Editing a nanobody against a bacterial Pleckstrin homology domain protein

Our target is a bacterial Pleckstrin homology domain-containing protein from Eubacteriales: MSFLDKLGFRKDKPPKDPNSPKFKRFMAERLHEKHVRYVLERDEKGEDRIIAREGFIHVSNDELAIICGGVVVFRTVVLNMEAWEFMSLEGATISGFDLDKGKIRTVMAYYKYYRK

Our starting binder is a nanobody of 118 residues: EVQLLESGGGEVQPGGSLRLSCAASGFTVSSYAMHWYRQAPGKQREWVSTIFPNGVTYYAESVKGRFTISRDNAKNTLYLQMSSLRAEDTAVYYCARRNSYDFGNLVWGQGTLVTVKP

In silico complex, binder last:
Amino acid sequence: MSFLDKLGFRKDKPPKDPNSPKFKRFMAERLHEKHVRYVLERDEKGEDRIIAREGFIHVSNDELAIICGGVVVFRTVVLNMEAWEFMSLEGATISGFDLDKGKIRTVMAYYKYYRK
Amino acid sequence: EVQLLESGGGEVQPGGSLRLSCAASGFTVSSYAMHWYRQAPGKQREWVSTIFPNGVTYYAESVKGRFTISRDNAKNTLYLQMSSLRAEDTAVYYCARRNSYDFGNLVWGQGTLVTVKP
């Protein structure tokens, strides 16, 4: 177990309250620099469509962005988002006010590389 | 059980005001991002406003400056104060919260109808 694994080991256990600032920061750290195969957007009827492919998630200055092909496709404030990793660990659902689009959006980012 | 019950809808003349309420049970309103959505006849449901646990608010551009989202934690109730109402504000208004068992979806109330008469 490396020194980096010690820090990551503690970070692998999410805080209990998913609505707490601590949980949101935990999720932001977990998502930071994840490579993404594709991104789906879910509408208010629960229907999904692919909106982008091949990118990554970047967290900086309390903001989370999903960037695909050099284009920011989703950008929100970490402390004002709701984020949850799939039970399959294949990706995460992220919902928040999109700072560029000016509305609440819900996206699913599917990882390019994941552990089963 | 999580329940959301909207009320306060009705008929109003253009330029009028109306206050919608959403009584919540089964959870604490101040602990969740709480949303208002609306659906006009023949249109898709659209986002109106959100208040986050830390009190930060956002509004759709079409309602900014006219609508105010708020909450009363003692009554566990979400509000939407609507002013300067226009015909295009006619819709069924819903409150919503993230579904804790299916995080990709929202839990919705039954809705309350707002009609702005010409």

The site lies mostly on the target's strands, where nonpolar Trp84, Phe97 and Ile104 mix with charged Arg42 and Glu82 and the hydroxyls of Thr93, Ser95 and Thr106. Target loops add residues such as Asn19, Glu44 and Asn80. We number sequentially along each chain, without an antibody scheme. Every structure and effect on binding here is a computed estimate, plausible but never measured. Each variant is compared with the best design so far, which we call the parent.

We begin in CDR3 with F103L, which is predicted to make the binder hold the target less well. Leucine lies against the same target residues as phenylalanine, namely Glu82, Ala83, Trp84 and Thr93, and new contacts even appear elsewhere. The contacts don't explain the loss, though a flat ring may suit this patch better than a branched chain.

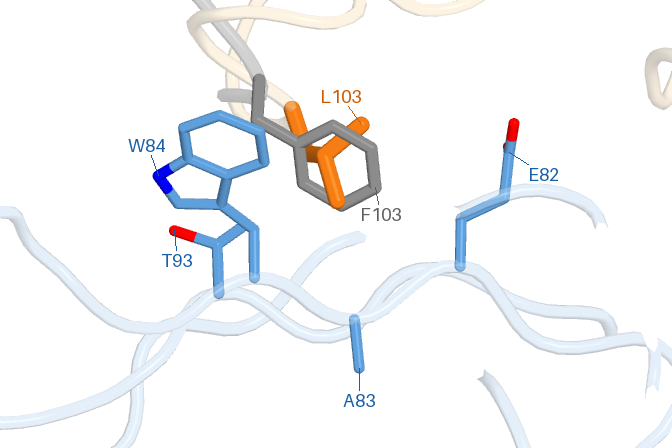
F103L beside target Glu82, Ala83, Trp84 and Thr93, with the old side chain gray, the new one orange and the target's residues blue. These views use one predicted model apiece and draw its polar contacts as dashes; the text follows the consensus of the predictions, so the two can differ.

The S31R variant, in CDR1, is predicted to engage the target about as strongly as the parent. Serine only grazes target Asn19, while the longer arginine reaches target Asp17 and forms a salt bridge. That pairing brings no clear benefit, so we keep serine.

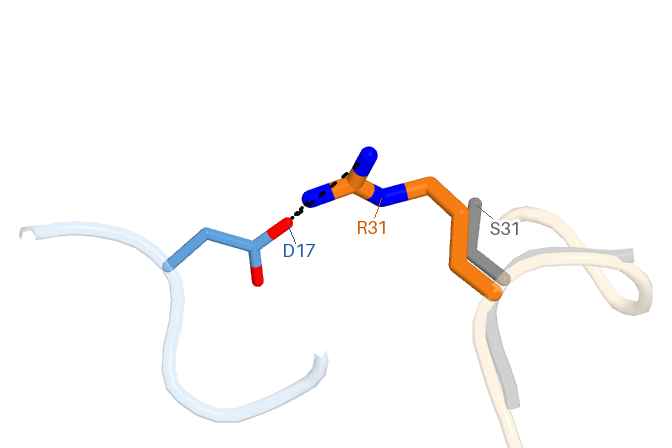
S31R with target Asp17.

Relative to the parent, A33G in CDR1 weakens the modelled interaction. Neither residue does more than brush target Glu82, but the binder's nearby His35 loses its contact with target Ile104. Perhaps glycine's flexibility unsettles this stretch of backbone.

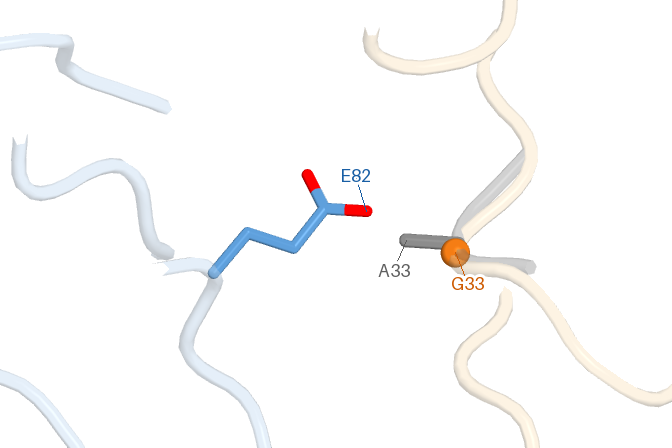
A33G with target Glu82.

Under F103H, predicted binding improves. Where phenylalanine spreads over target Glu82, Ala83, Trp84 and Thr93, histidine rests against Trp84 alone, and the binder's Arg98 also stops packing against target Glu82. Less contact can evidently be better. Histidine keeps the flat ring that leucine lacks, and its polarity may suit a patch with an acid in it. This variant becomes the parent.

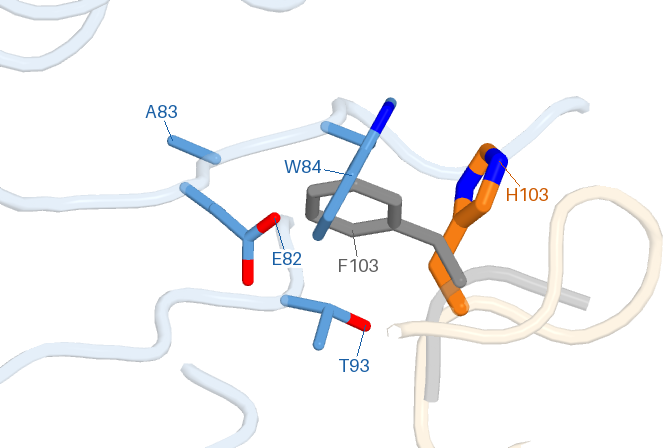
F103H with target Glu82, Ala83, Trp84 and Thr93.

If we give this parent G104D, next door in CDR3, it is expected to bind worse. Glycine skims target Arg42, Thr93 and Thr106, while aspartate gains a backbone hydrogen bond with Arg42 and leans on Thr106. However, binder Asp102 loses its salt bridge to target Arg42, and binder His103 comes off target Trp84. The neighbors' losses seem to outweigh the gain.

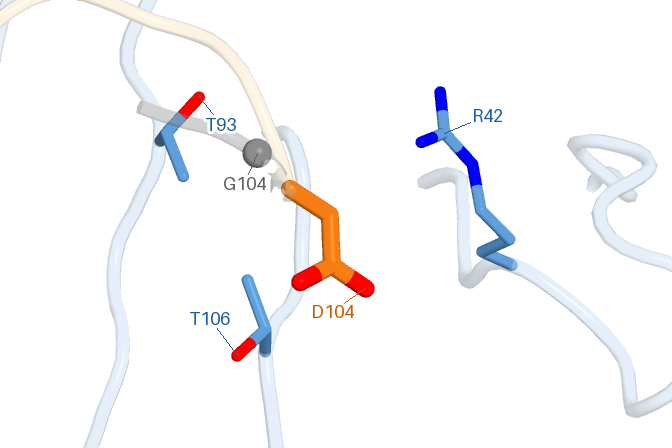
G104D with target Arg42, Thr93 and Thr106.

The Y58R variant, in CDR2, is expected to engage the target more strongly than the parent. Tyrosine touches target Asn80 and Phe97 and hydrogen-bonds to Asn80. Arginine keeps only Phe97, where its positive charge could interact favorably with the aromatic ring. Meanwhile binder Arg98 shifts its packing from target Trp84 to Glu82, so the benefit may be partly indirect. We carry Y58R forward alongside F103H.

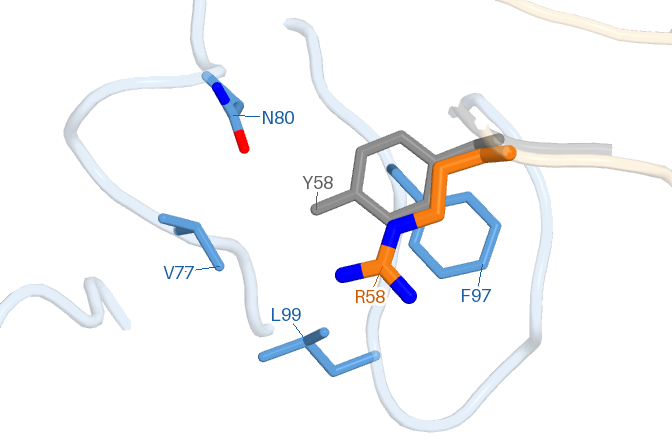
Y58R with target Val77, Asn80, Phe97 and Leu99.

Compared with this new parent, D102Q in CDR3 makes the computed interaction weaker. Aspartate forms a salt bridge with target Arg42, whereas neutral glutamine finds no lasting partner. The bridge between binder Arg98 and target Glu82 goes too, suggesting that the acid helps hold the loop in position.

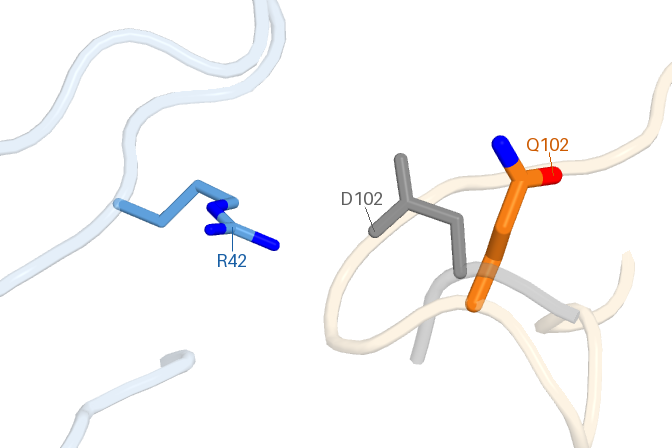
D102Q with target Arg42.

Predicted binding under R98Y, also in CDR3, is severely impaired. Arginine lies along target Glu82, pairs with its charge, and hydrogen-bonds to target Ser95 and Thr106. Tyrosine keeps the bond to Thr106 and presses against target Trp84, Ser95 and Thr106, but gives up Glu82. Aromatic packing appears to be a poor substitute for that charge pair.

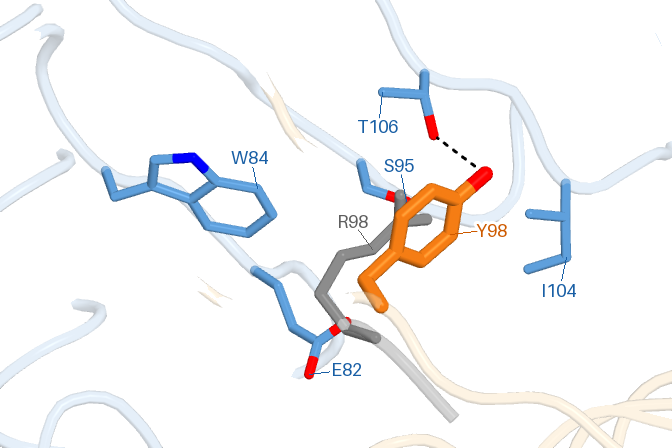
R98Y with target Glu82, Trp84, Ser95, Ile104 and Thr106.

Given H103L, the binder is predicted to bind worse. In the current parent, histidine touches target Trp84 and Thr93. Leucine adds target Glu82 and Ala83, but binder Arg98 loses its salt bridge to Glu82. Leucine has now trailed both rings at this position, which supports a preference for a flat side chain.

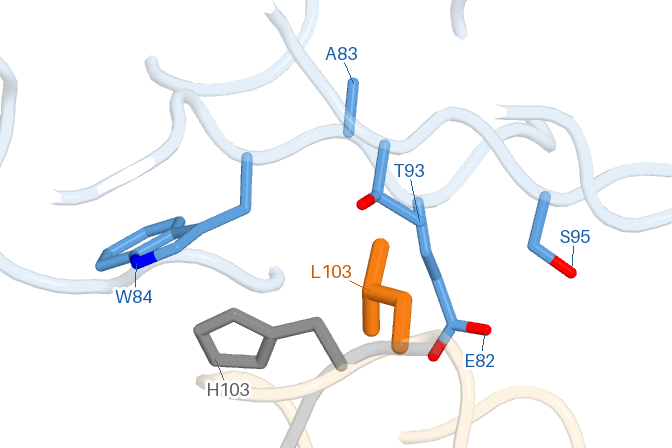
H103L with target Glu82, Ala83, Trp84, Thr93 and Ser95.

The G104P variant is modelled as engaging the target about as well as the parent. Proline replaces glycine's glancing contacts with packing against target Arg42 and Met108. Unlike aspartate, it costs its neighbors no contacts, which may be why it is tolerated. With no clear gain, glycine stays.

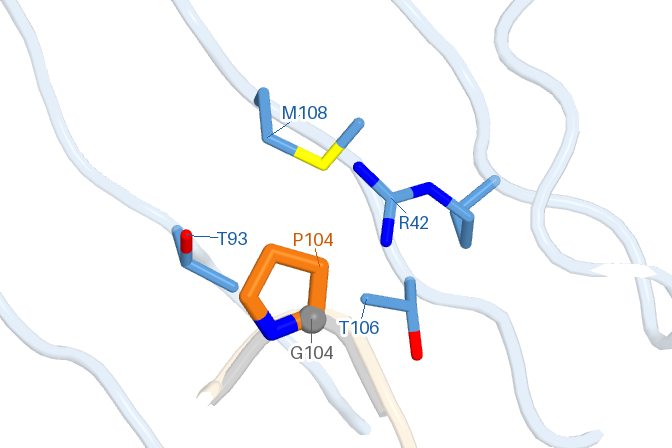
G104P with target Arg42, Thr93, Thr106 and Met108.

Relative to the parent, H35E in CDR1 makes the predicted interaction far weaker. Histidine sits against target Ile104. With glutamate, the binder cannot be placed reliably on the target, so we cannot read its new contacts. One plausible reason is the cost of burying a charge beside a nonpolar side chain.

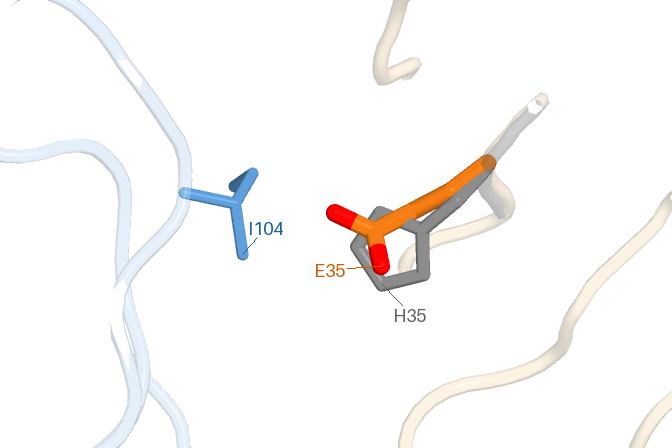
H35E with target Ile104, the variant overlaid on the parent's pose.

Under R58F, computed binding is greatly impaired. Phenylalanine keeps arginine's contact with target Phe97 and adds target Asn80, while binder Arg98 loses its packing against target Glu82. Both aromatic residues seen at binder position 58 touch Asn80 and both trail arginine, so charge or flexibility may matter more than that extra contact.

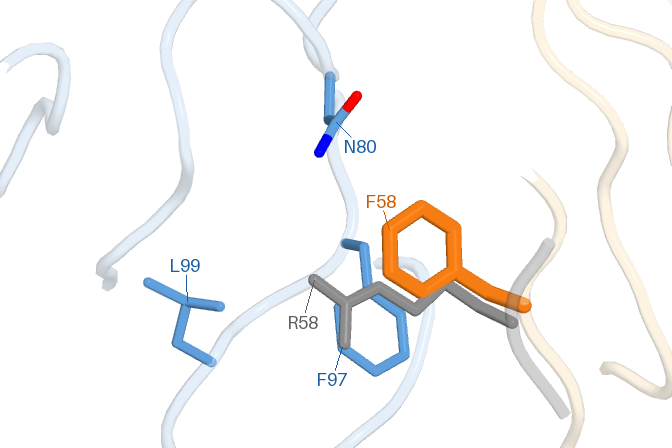
R58F with target Asn80, Phe97 and Leu99.

If the binder receives L106Y in CDR3, it is expected to bind less well. Leucine has no consistent contact with the target, and tyrosine only brushes target Ser95, Ile104 and Thr106. These faint contacts leave the decline unexplained.

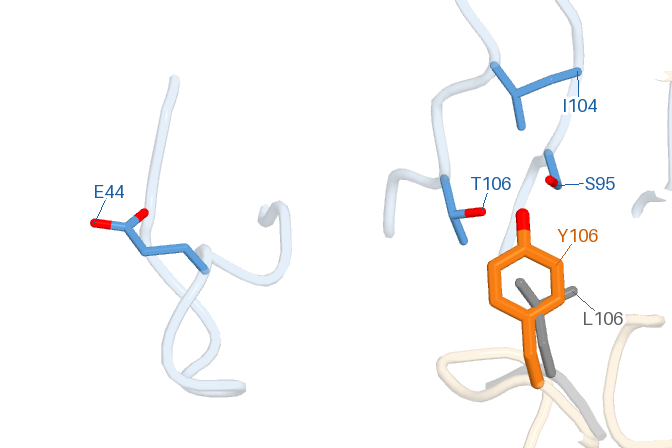
L106Y with target Glu44, Ser95, Ile104 and Thr106.

The R98K variant is predicted to engage the target far less strongly than the parent. Lysine still lies against target Glu82 and hydrogen-bonds to target Thr106, but the salt bridge and the bond to target Ser95 are gone. Positive charge alone seems insufficient. Arginine's broad guanidinium group can serve several partners at once, in a way that neither lysine nor tyrosine reproduces.

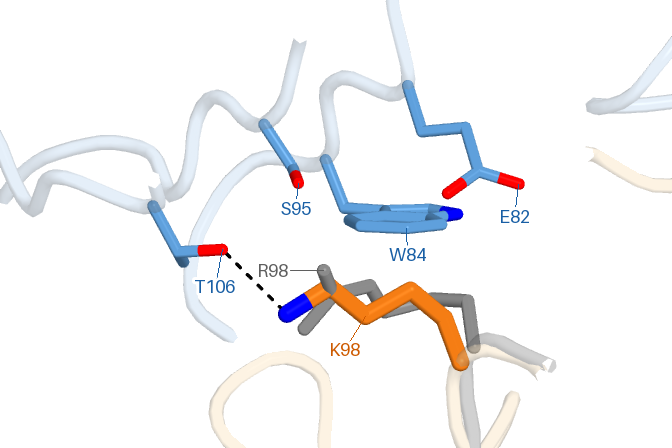
R98K with target Glu82, Trp84, Ser95 and Thr106.

Against the parent, Y32S in CDR1 weakens the expected interaction. Tyrosine's ring rests on target Asn19, while little serine hardly reaches Asn19 or target Glu82. Contacts in CDR3 rearrange as well, with binder His103 leaving target Trp84 and gaining a backbone hydrogen bond with target Arg42. The loss of either ring contact could contribute.

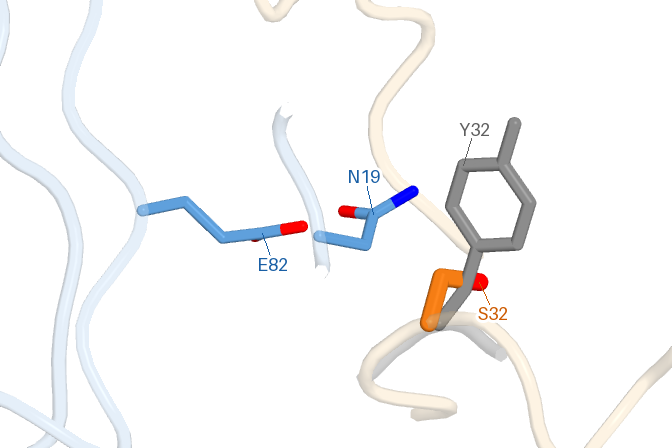
Y32S with target Asn19 and Glu82.

Modelled binding under F52H, in CDR2, is sharply impaired. Histidine keeps phenylalanine's contact with target Asn80 and adds a hydrogen bond to its backbone. Yet binder Arg98 loses its bridge to target Glu82, and binder His103 parts from target Trp84. The swap that helps at position 103 hurts here, possibly through these changes in CDR3.

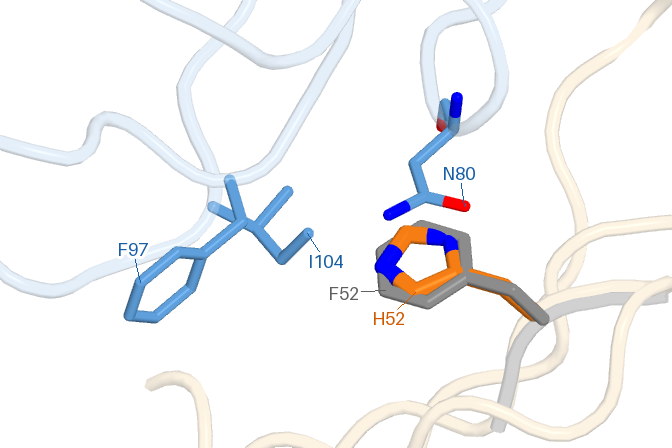
F52H with target Asn80, Phe97 and Ile104.

The best design overall carries F103H and Y58R. Its interface is modelled with confidence, and it is predicted to bind far better than the start. Here is its sequence: EVQLLESGGGEVQPGGSLRLSCAASGFTVSSYAMHWYRQAPGKQREWVSTIFPNGVTRYAESVKGRFTISRDNAKNTLYLQMSSLRAEDTAVYYCARRNSYDHGNLVWGQGTLVTVKP

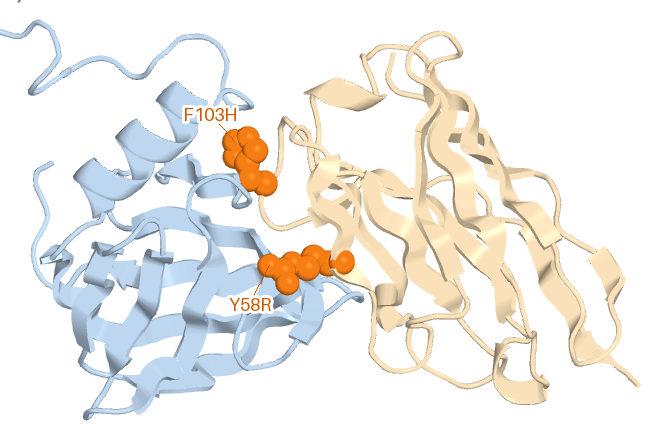
The whole final complex, with the target pale blue, the binder pale orange and the side chains from F103H and Y58R as orange spheres.

So what does this target want from a binder? The predictions favor a polar CDR3, with arginine at 98 to link target Glu82, Ser95 and Thr106, an acid at 102 for target Arg42, and a small polar ring at 103 against target Trp84. In CDR2 they favor arginine at 58 against target Phe97 and phenylalanine at 52 beside target Asn80. In CDR1 they favor tyrosine at 32 on target Asn19 and histidine at 35 on target Ile104. The binder's framework also takes part through Tyr37 and Trp47, though no edit tests them.

The predictions argue most strongly against replacing binder Arg98, even with lysine, and against glutamate at 35, histidine at 52 or phenylalanine at 58. They also disfavor leucine at 103, aspartate at 104, glycine at 33 and tyrosine at 106. An added contact often brings no predicted benefit on this surface, so judge each edit also by what happens to the salt bridges and ring contacts around it.